Researcher: The starting design is a 65-residue minibinder against an endolysin, possibly just one domain of it.

Target: MATKKLGATASAVAAIAMAVGLAKPMEGYRGYVYRDPIGVLTYCYGETENAKAMQGKKFSETECAALLTKRMAHYAQGNEKCVPGYNSLPTPVQAAFDDFSYNVGNGAFCKSTAAKLLSAGKLREACGEFKKWIFAGGRPLPGLVHRRNLEEAMCLKGV

Starting design: DEDREEARRVLKALKDLFKGAKGLSPEQRKIARKKLKKLEKEAEKGNINADAAEALFYMLIDAIN

A model of the two together, with the target as the first chain:
């Protein structure tokens, strides 16, 4: 079979891969369940889904990386459901918002001004929305500021 | 070049999934390993079969719990 360049659907997979690369250093690897600074049970690369059931278990970096990729795909699919043509957006734009939704959830993304701007084709303006999302528990967090800056930089590569 | 970099990112995601896909049957694992090896050779050339990569990606996703 002759090799082919990635298409729109395969572009979504490429965007997920880019987002995983961004998320790994931001979340950091933990092979066990722990409580983050605000008390949320967390494991692997910032995974919180079903974390209570995972207490007492150990996970290799390999297992956590696979879980991160699976979960990133889940959040990318959630973004696609609320932004028409999401999978056809430039790969760096998708990757930035895939990471964003992994961090803040699809619900927050889908209600955001950024999602409305993407739906309206205003990609550069959407890239400017990350800087608004720096709070956790009512306090600005330097880690979120840093992550939003990386997401914005990635997003702008696509516009 | 951007095509080579993108192909490498896709390959890395597939490798991560394969290493963590504990739900594969022995036959599925053999098939997945062979497909991954073929995609790896293509990625070294800067191109991968997009349909094959996508199919393998979602097969591996289903094998992760």
């Amino acid at each position: 079979m002759a090799t082919k360049k990635l298409g729109a659907t395969a572009s979504a997979v490429a965007a997920i891969a880019m987002a995983v690369g961004l998320a790994k250093p931001m979340e950091g690897y933990r092979g066990y369940v722990y409580r983050d600074p605000i008390g949320v049970l967390t494991y692997c690369y910032g995974e919180t889904e079903n974390a209570k059931a995972m207490q007492g278990k150990k996970f290799s970096e390999t297992e956590c990386a696979a879980l991160l990729t699976k979960r990133m795909a889940h959040y990318a699919q959630g973004n696609e459901k609320c932004v028409p043509g999401y999978n056809s957006l430039p790969t760096p734009v998708q990757a930035a918002f895939d990471d964003f939704s992994y961090n803040v959830g699809n619900g927050a993304f889908c209600k955001s001004t950024a999602a409305k701007l993407l739906s309206a084709g205003k990609l550069r303006e959407a890239c400017g929305e990350f800087k608004k999302w720096i709070f956790a528990g009512g306090r600005p967090l330097p880690g979120l500021v840093h992550r939003r800056n990386l997401e914005e930089a990635m997003c702008l590569k696509g516009v | 070049d951007e095509d080579r970099e993108e192909a490498r990112r896709v390959l890395k995601a597939l490798k991560d999934l394969f290493k963590g896909a504990k739900g594969l049957s022995p036959e599925q694992r053999k098939i997945a390993r062979k497909k991954l090896k073929k995609l790896e050779k293509e990625a070294e050339k800067g191109n991968i079969n997009a349909d094959a990569a996508e199919a393998l990606f979602y097969m591996l996703i289903d094998a992760i719990n």

How does it sit?

Modeller: Structures and outcomes here are all computed, not measured. The binder's first helix lies along the target's L6, V13, A14, A17 and M18, with binder D3 and D16 forming salt bridges to target K5 and K24. Binder L17 rests on target A66 and T69, while the third helix and tail cover target T9, V13, I16, K70 and A73. Each mutant is built on the incumbent, the best design so far.

Researcher: Binder loop residue N49 grazes target T3 and K4. After N49L, is binding more or less avid?

Modeller: Less avid, the prediction suggests. Leucine finds no steady partner, and binder A50 loses target L6. Asparagine may be better at shaping this loop.

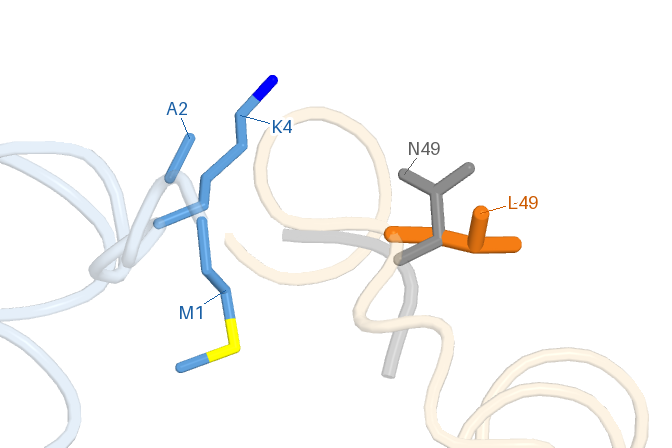
N49L near target M1, A2 and K4, with old side chains gray, new ones orange and target residues blue. The close-ups each come from a single predicted structure, whose polar contacts are dashed; the text goes by what most predictions agree on, which may be fewer bonds.

Researcher: Binder D16 pairs with target K24, E54 touches target T9, and I64 lies on target A66 and K70. Does D16A+E54G+I64Y beat the incumbent's affinity?

Modeller: No, predicted affinity is far poorer, with no reliable pose. Glycine could loosen the third helix, or tyrosine could crowd the tail, but the causes can't be separated.

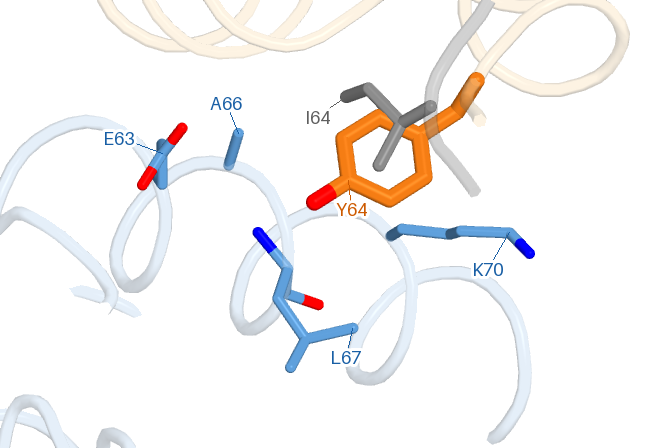
I64Y with target E63, A66, L67 and K70.

Researcher: Binder I48 and A50 both touch target L6, and I61 meets target K70. What's the effect of I48F+A50E+I61V?

Modeller: Neutral, as modelled. F48 has no lasting contact, E50 rests on target A10, and V61 keeps target K70. Gains and losses may cancel.

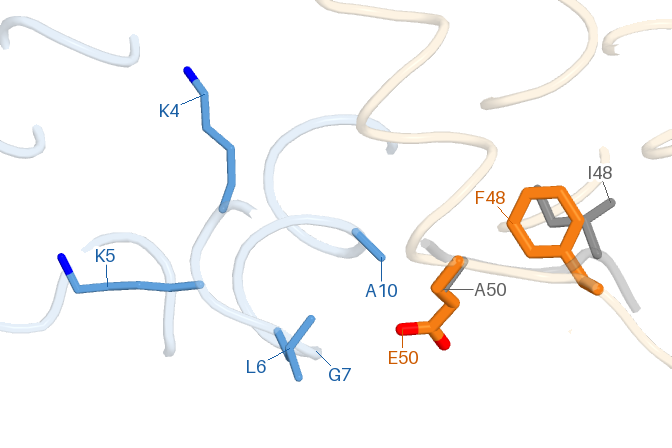
A50E and I48F with target K4, K5, L6, G7 and A10.

Researcher: Binder L17 sits on target A66 and T69, F57 spans target V13, I16, T69 and A73, and I61 meets target K70. How avid is L17I+F57L+I61V?

Modeller: Far less avid, by prediction, and no convincing pose emerges. I61V was tolerated in the previous mutant, so suspicion falls on the reshaped side chains at 17 and 57.

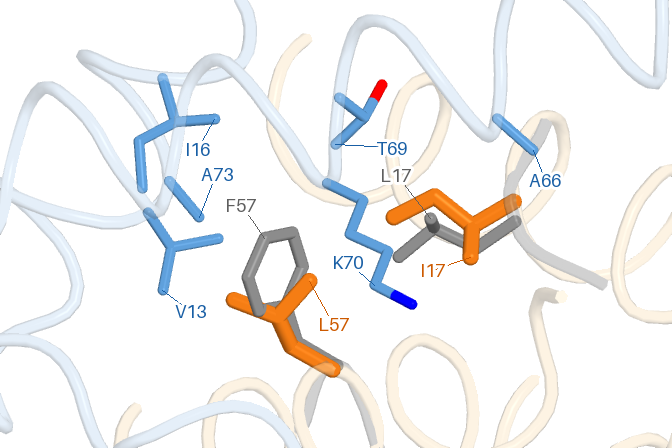
F57L and L17I with target V13, I16, A66, T69, K70 and A73.

Researcher: Binder K12 is near the like-charged target K24, L17 covers target A66 and T69, and I48 touches target L6. Does K12E+L17N+I48W improve affinity?

Modeller: No, computed affinity is much poorer, and the pose is uncertain. A polar residue in leucine's packing site could outweigh any relief of repulsion, though the other mutations may contribute.

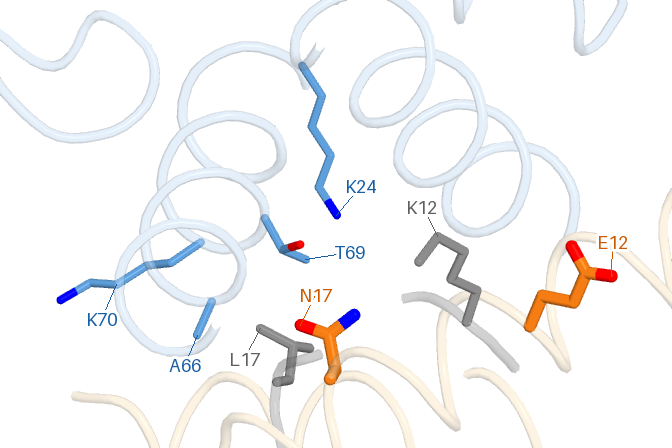
L17N and K12E with target K24, A66, T69 and K70.

Researcher: Binder K22, in a loop, leans on target E63. What does K22N do to binding?

Modeller: Its predicted effect is neutral. Asparagine only brushes target E63, and binder K19 leaves target T62, so these contacts probably matter little.

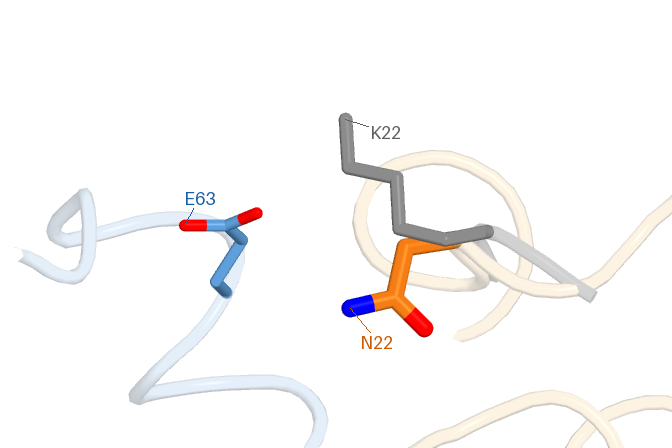
K22N beside target E63.

Researcher: Binder R9, in the first helix, touches target M18. After R9L, is binding more or less avid?

Modeller: Far more avid, the model suggests. Leucine nestles against target A14, A17 and M18, a nonpolar patch that probably suits it better than a long, charged arginine. This becomes the incumbent.

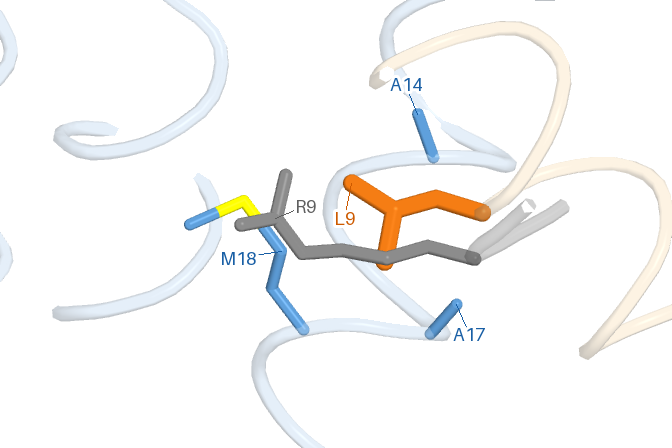
R9L with target A14, A17 and M18.

Researcher: In this incumbent, binder D16 only skims target K24, T62, A65, A66 and T69. Does D16A give better affinity?

Modeller: Yes, better predicted affinity, so it is carried forward. Alanine lightly touches target A66 and T69, and binder K12 no longer sits near target K24. Shedding a poorly paired charge, easing that repulsion or steadying the helix could each help.

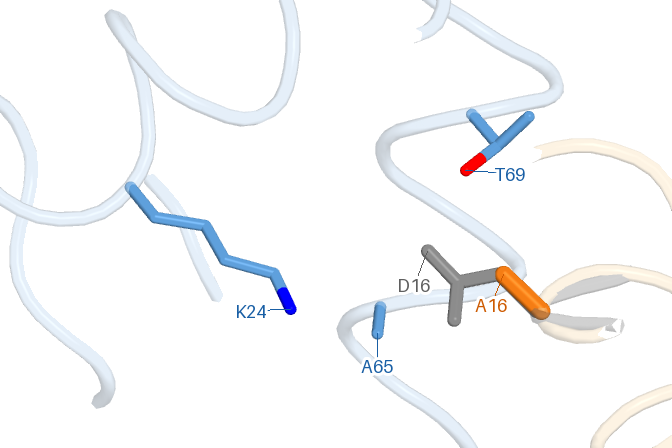
D16A with target K24, A65 and T69.

Researcher: Binder F18 and P26 have no steady target contacts, while I64 touches target A66, L67 and K70. What's the effect of F18L+P26G+I64V?

Modeller: Neutral, computationally. L18 and G26 remain unengaged. V64 loses target L67 but keeps the other two, including a backbone hydrogen bond to K70, which may be enough.

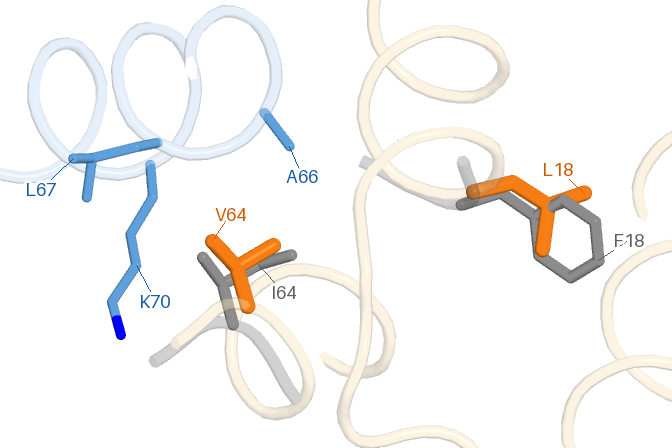
I64V and F18L with target A66, L67 and K70.

Researcher: Binder A50, in the third helix, now just grazes target A10. Is A50E more or less avid?

Modeller: Apparently neither; predicted binding looks unchanged. Glutamate reaches target L6 and A10 and hydrogen-bonds to the backbone of target G7. The cost of shedding water may offset that.

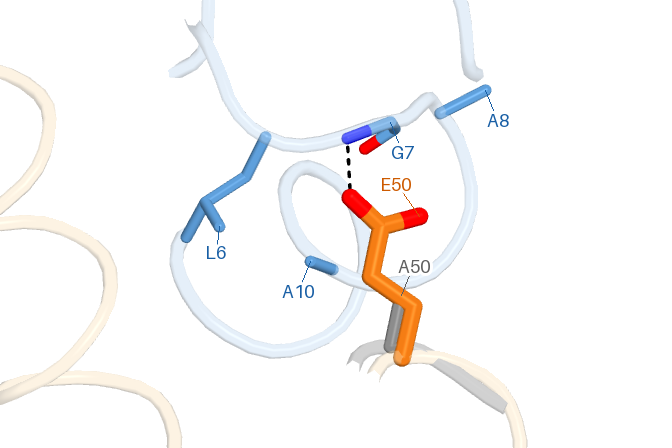
A50E with target L6, G7, A8 and A10.

Researcher: Binder D3 by now only brushes target T3, K4 and K5. Does D3N improve affinity?

Modeller: No, expected affinity is about equal. Asparagine makes no stable contact, so the charge here seems dispensable.

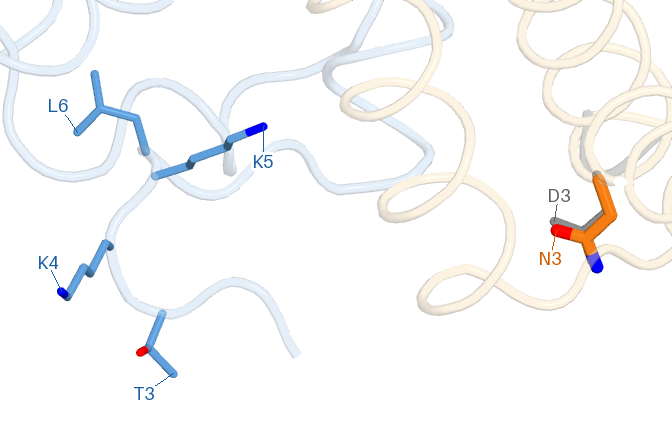
D3N with target T3, K4, K5 and L6.

Researcher: Binder E54, within the third helix, rests on target T9. What's the effect of E54P?

Modeller: Strongly negative, as predicted by the model. Proline still touches target T9, and binder F57 picks up target T69, so contacts don't explain it. Proline lacks a backbone NH and probably disrupts the helix.

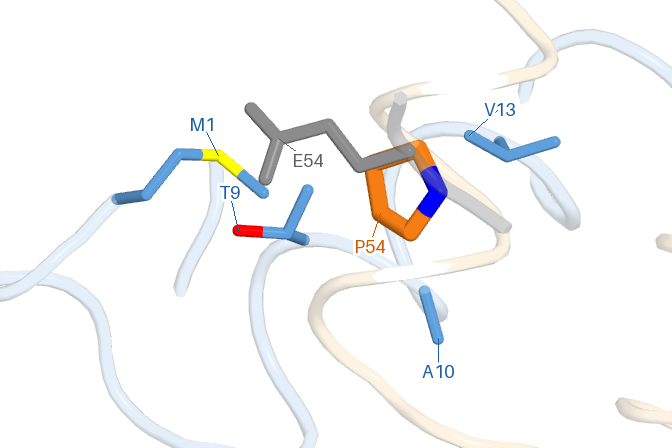
E54P with target M1, T9, A10 and V13.

Researcher: Binder E6 touches target L6 and A14, E54 target T9, and I61 target K70. How avid is E6I+E54V+I61V?

Modeller: More avid, by prediction, making it the incumbent. I6 lies on target A10 and A14, V54 and V61 keep their partners, and binder F57 gains target T69. Replacing two charges on a largely nonpolar face plausibly helps, but no single mutation can be credited.

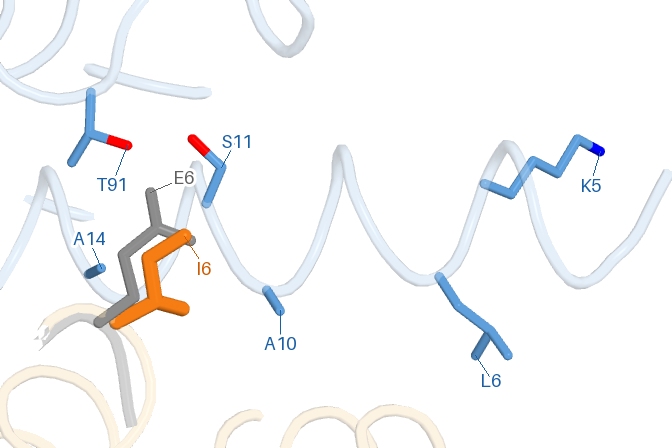
E6I with target K5, L6, A10, S11, A14 and T91.

Researcher: Binder A13, in the first helix, lightly touches target V13, A17 and T69. Does A13L beat the incumbent's affinity?

Modeller: No, modelled affinity is poorer. Leucine presses on target A17 and T69, but binder L9 loses target A17. The extra bulk may wedge the helices apart.

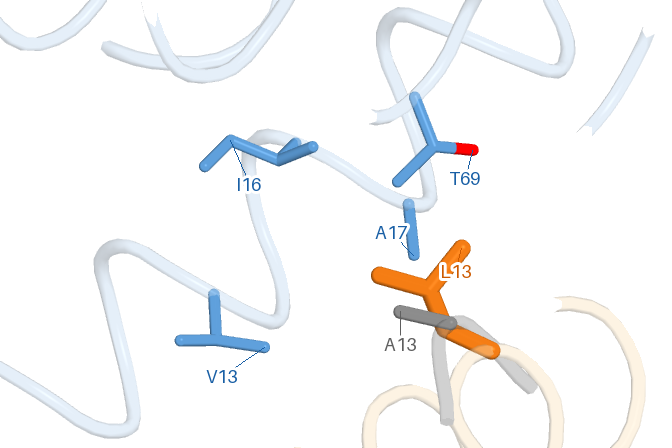
A13L with target V13, I16, A17 and T69.

Researcher: Binder A16 skims target T62, A66 and T69, L17 covers target A66 and T69, and F57 spans target V13, I16, T69 and A73. What does A16V+L17M+F57L do?

Modeller: The computed effect is strongly negative. V16 meets target A65, M17 shifts to target T69 and K70, and L57 has no steady partner. Losing the ring's broad contact is a likely cause, though it isn't isolated.

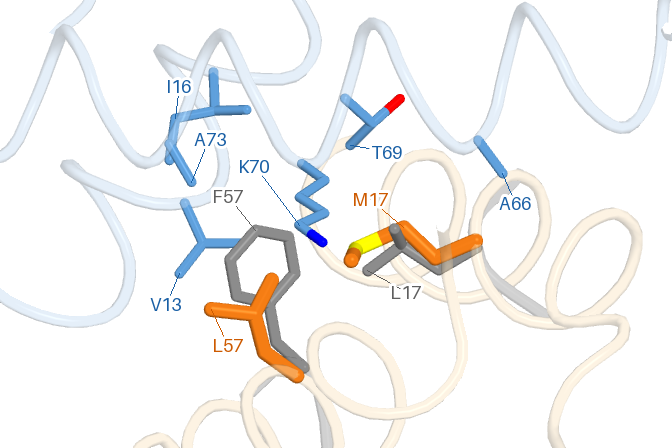
L17M and F57L with target V13, I16, A66, T69, K70 and A73.

Researcher: Binder M59, in the third helix, has no regular target contact. After M59T, is binding more or less avid?

Modeller: Neither, the prediction suggests. Threonine also stays clear of the target, which probably explains the indifference.

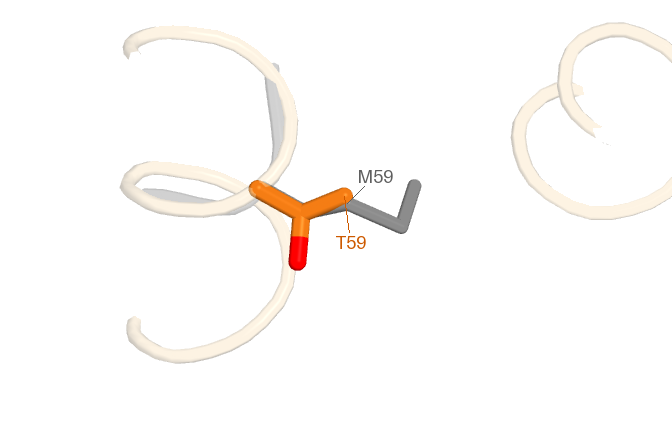
M59T, with no target residue close enough to draw.

Researcher: Binder L17 still sits on target A66 and T69. Does L17F alone give better affinity?

Modeller: No, far poorer predicted affinity. The ring adds target K70, but binder V61 loses that residue and binder L9 loses target A17. The site seems fitted to leucine's shape, so a ring displaces its neighbours.

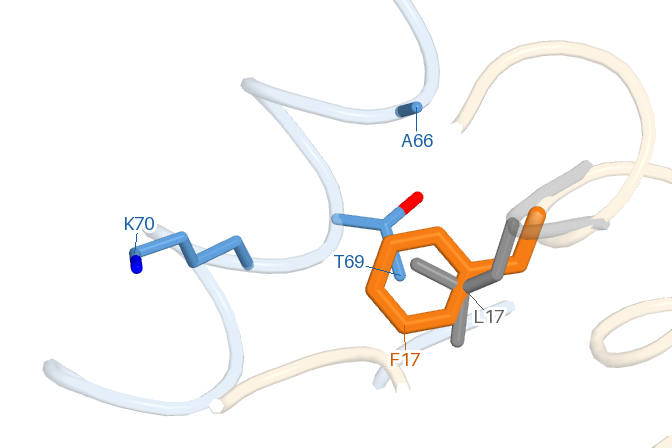
L17F with target A66, T69 and K70.

Researcher: Binder L9 covers target A14, A17 and M18, V10 touches target V13 and A14, and A16 skims target T62, A66 and T69. What's the effect of L9A+V10Y+A16L?

Modeller: Strongly negative in the model. A9 no longer reaches target A17, Y10 moves to target A10 and V13, and L16 makes only glancing contacts. Lost coverage and misplaced bulk may both contribute.

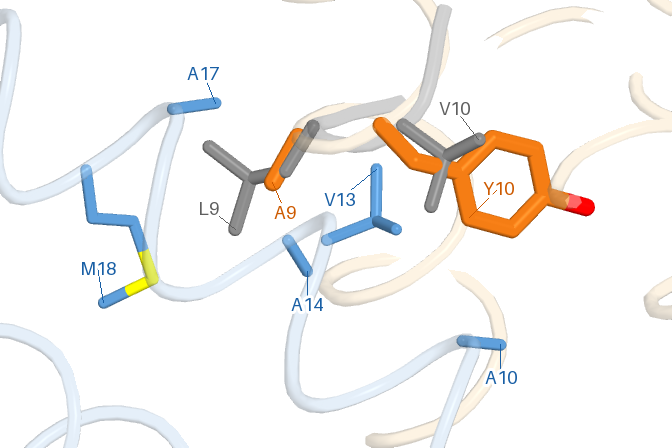
V10Y and L9A with target A10, V13, A14, A17 and M18.

Researcher: Binder A13 grazes target V13, A17 and T69, D51 has no steady partner, and V54 rests on target T9. How avid is A13I+D51N+V54L?

Modeller: Much less avid, by prediction, with no dependable pose. Crowding at 13 would agree with A13L, but the other mutations can't be excluded.

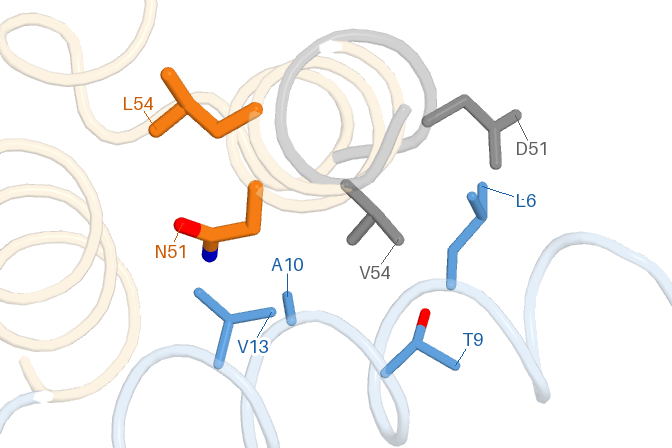
V54L and D51N, overlaid on the incumbent's pose, with target L6, T9, A10 and V13.

Researcher: Which design is best overall?

Modeller: The one carrying E6I+R9L+D16A+E54V+I61V. Its predicted binding is far better than the start's, and its interface is modelled with confidence.

Final design: DEDREIARLVLKALKALFKGAKGLSPEQRKIARKKLKKLEKEAEKGNINADAAVALFYMLVDAIN

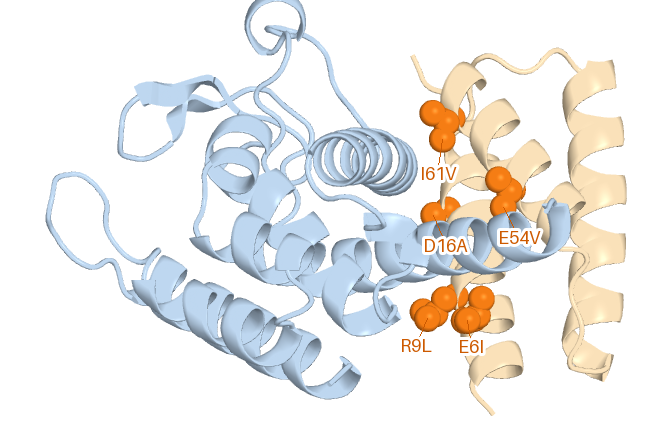
The final complex, target pale blue and binder pale orange, with side chains that differ from the start as orange spheres.

Researcher: What does this target want from a binder?

Modeller: The predictions favor closely fitted nonpolar side chains. Binder I6, L9 and V10 cover the target helix from A10 to M18, with leucine at 9 the clearest gain. Binder L17 fits target A66 and T69, and F57 bridges both target helices, although its replacement was only tried in combinations. Modest aliphatic residues at binder 54, 61 and 64 cover target T9, K70 and A66, and alanine suits binder 13 and 16. The predictions disfavor bulk at 13, replacing L17, leucine at 49 and proline at 54, while polar contacts around the rim appear to add little.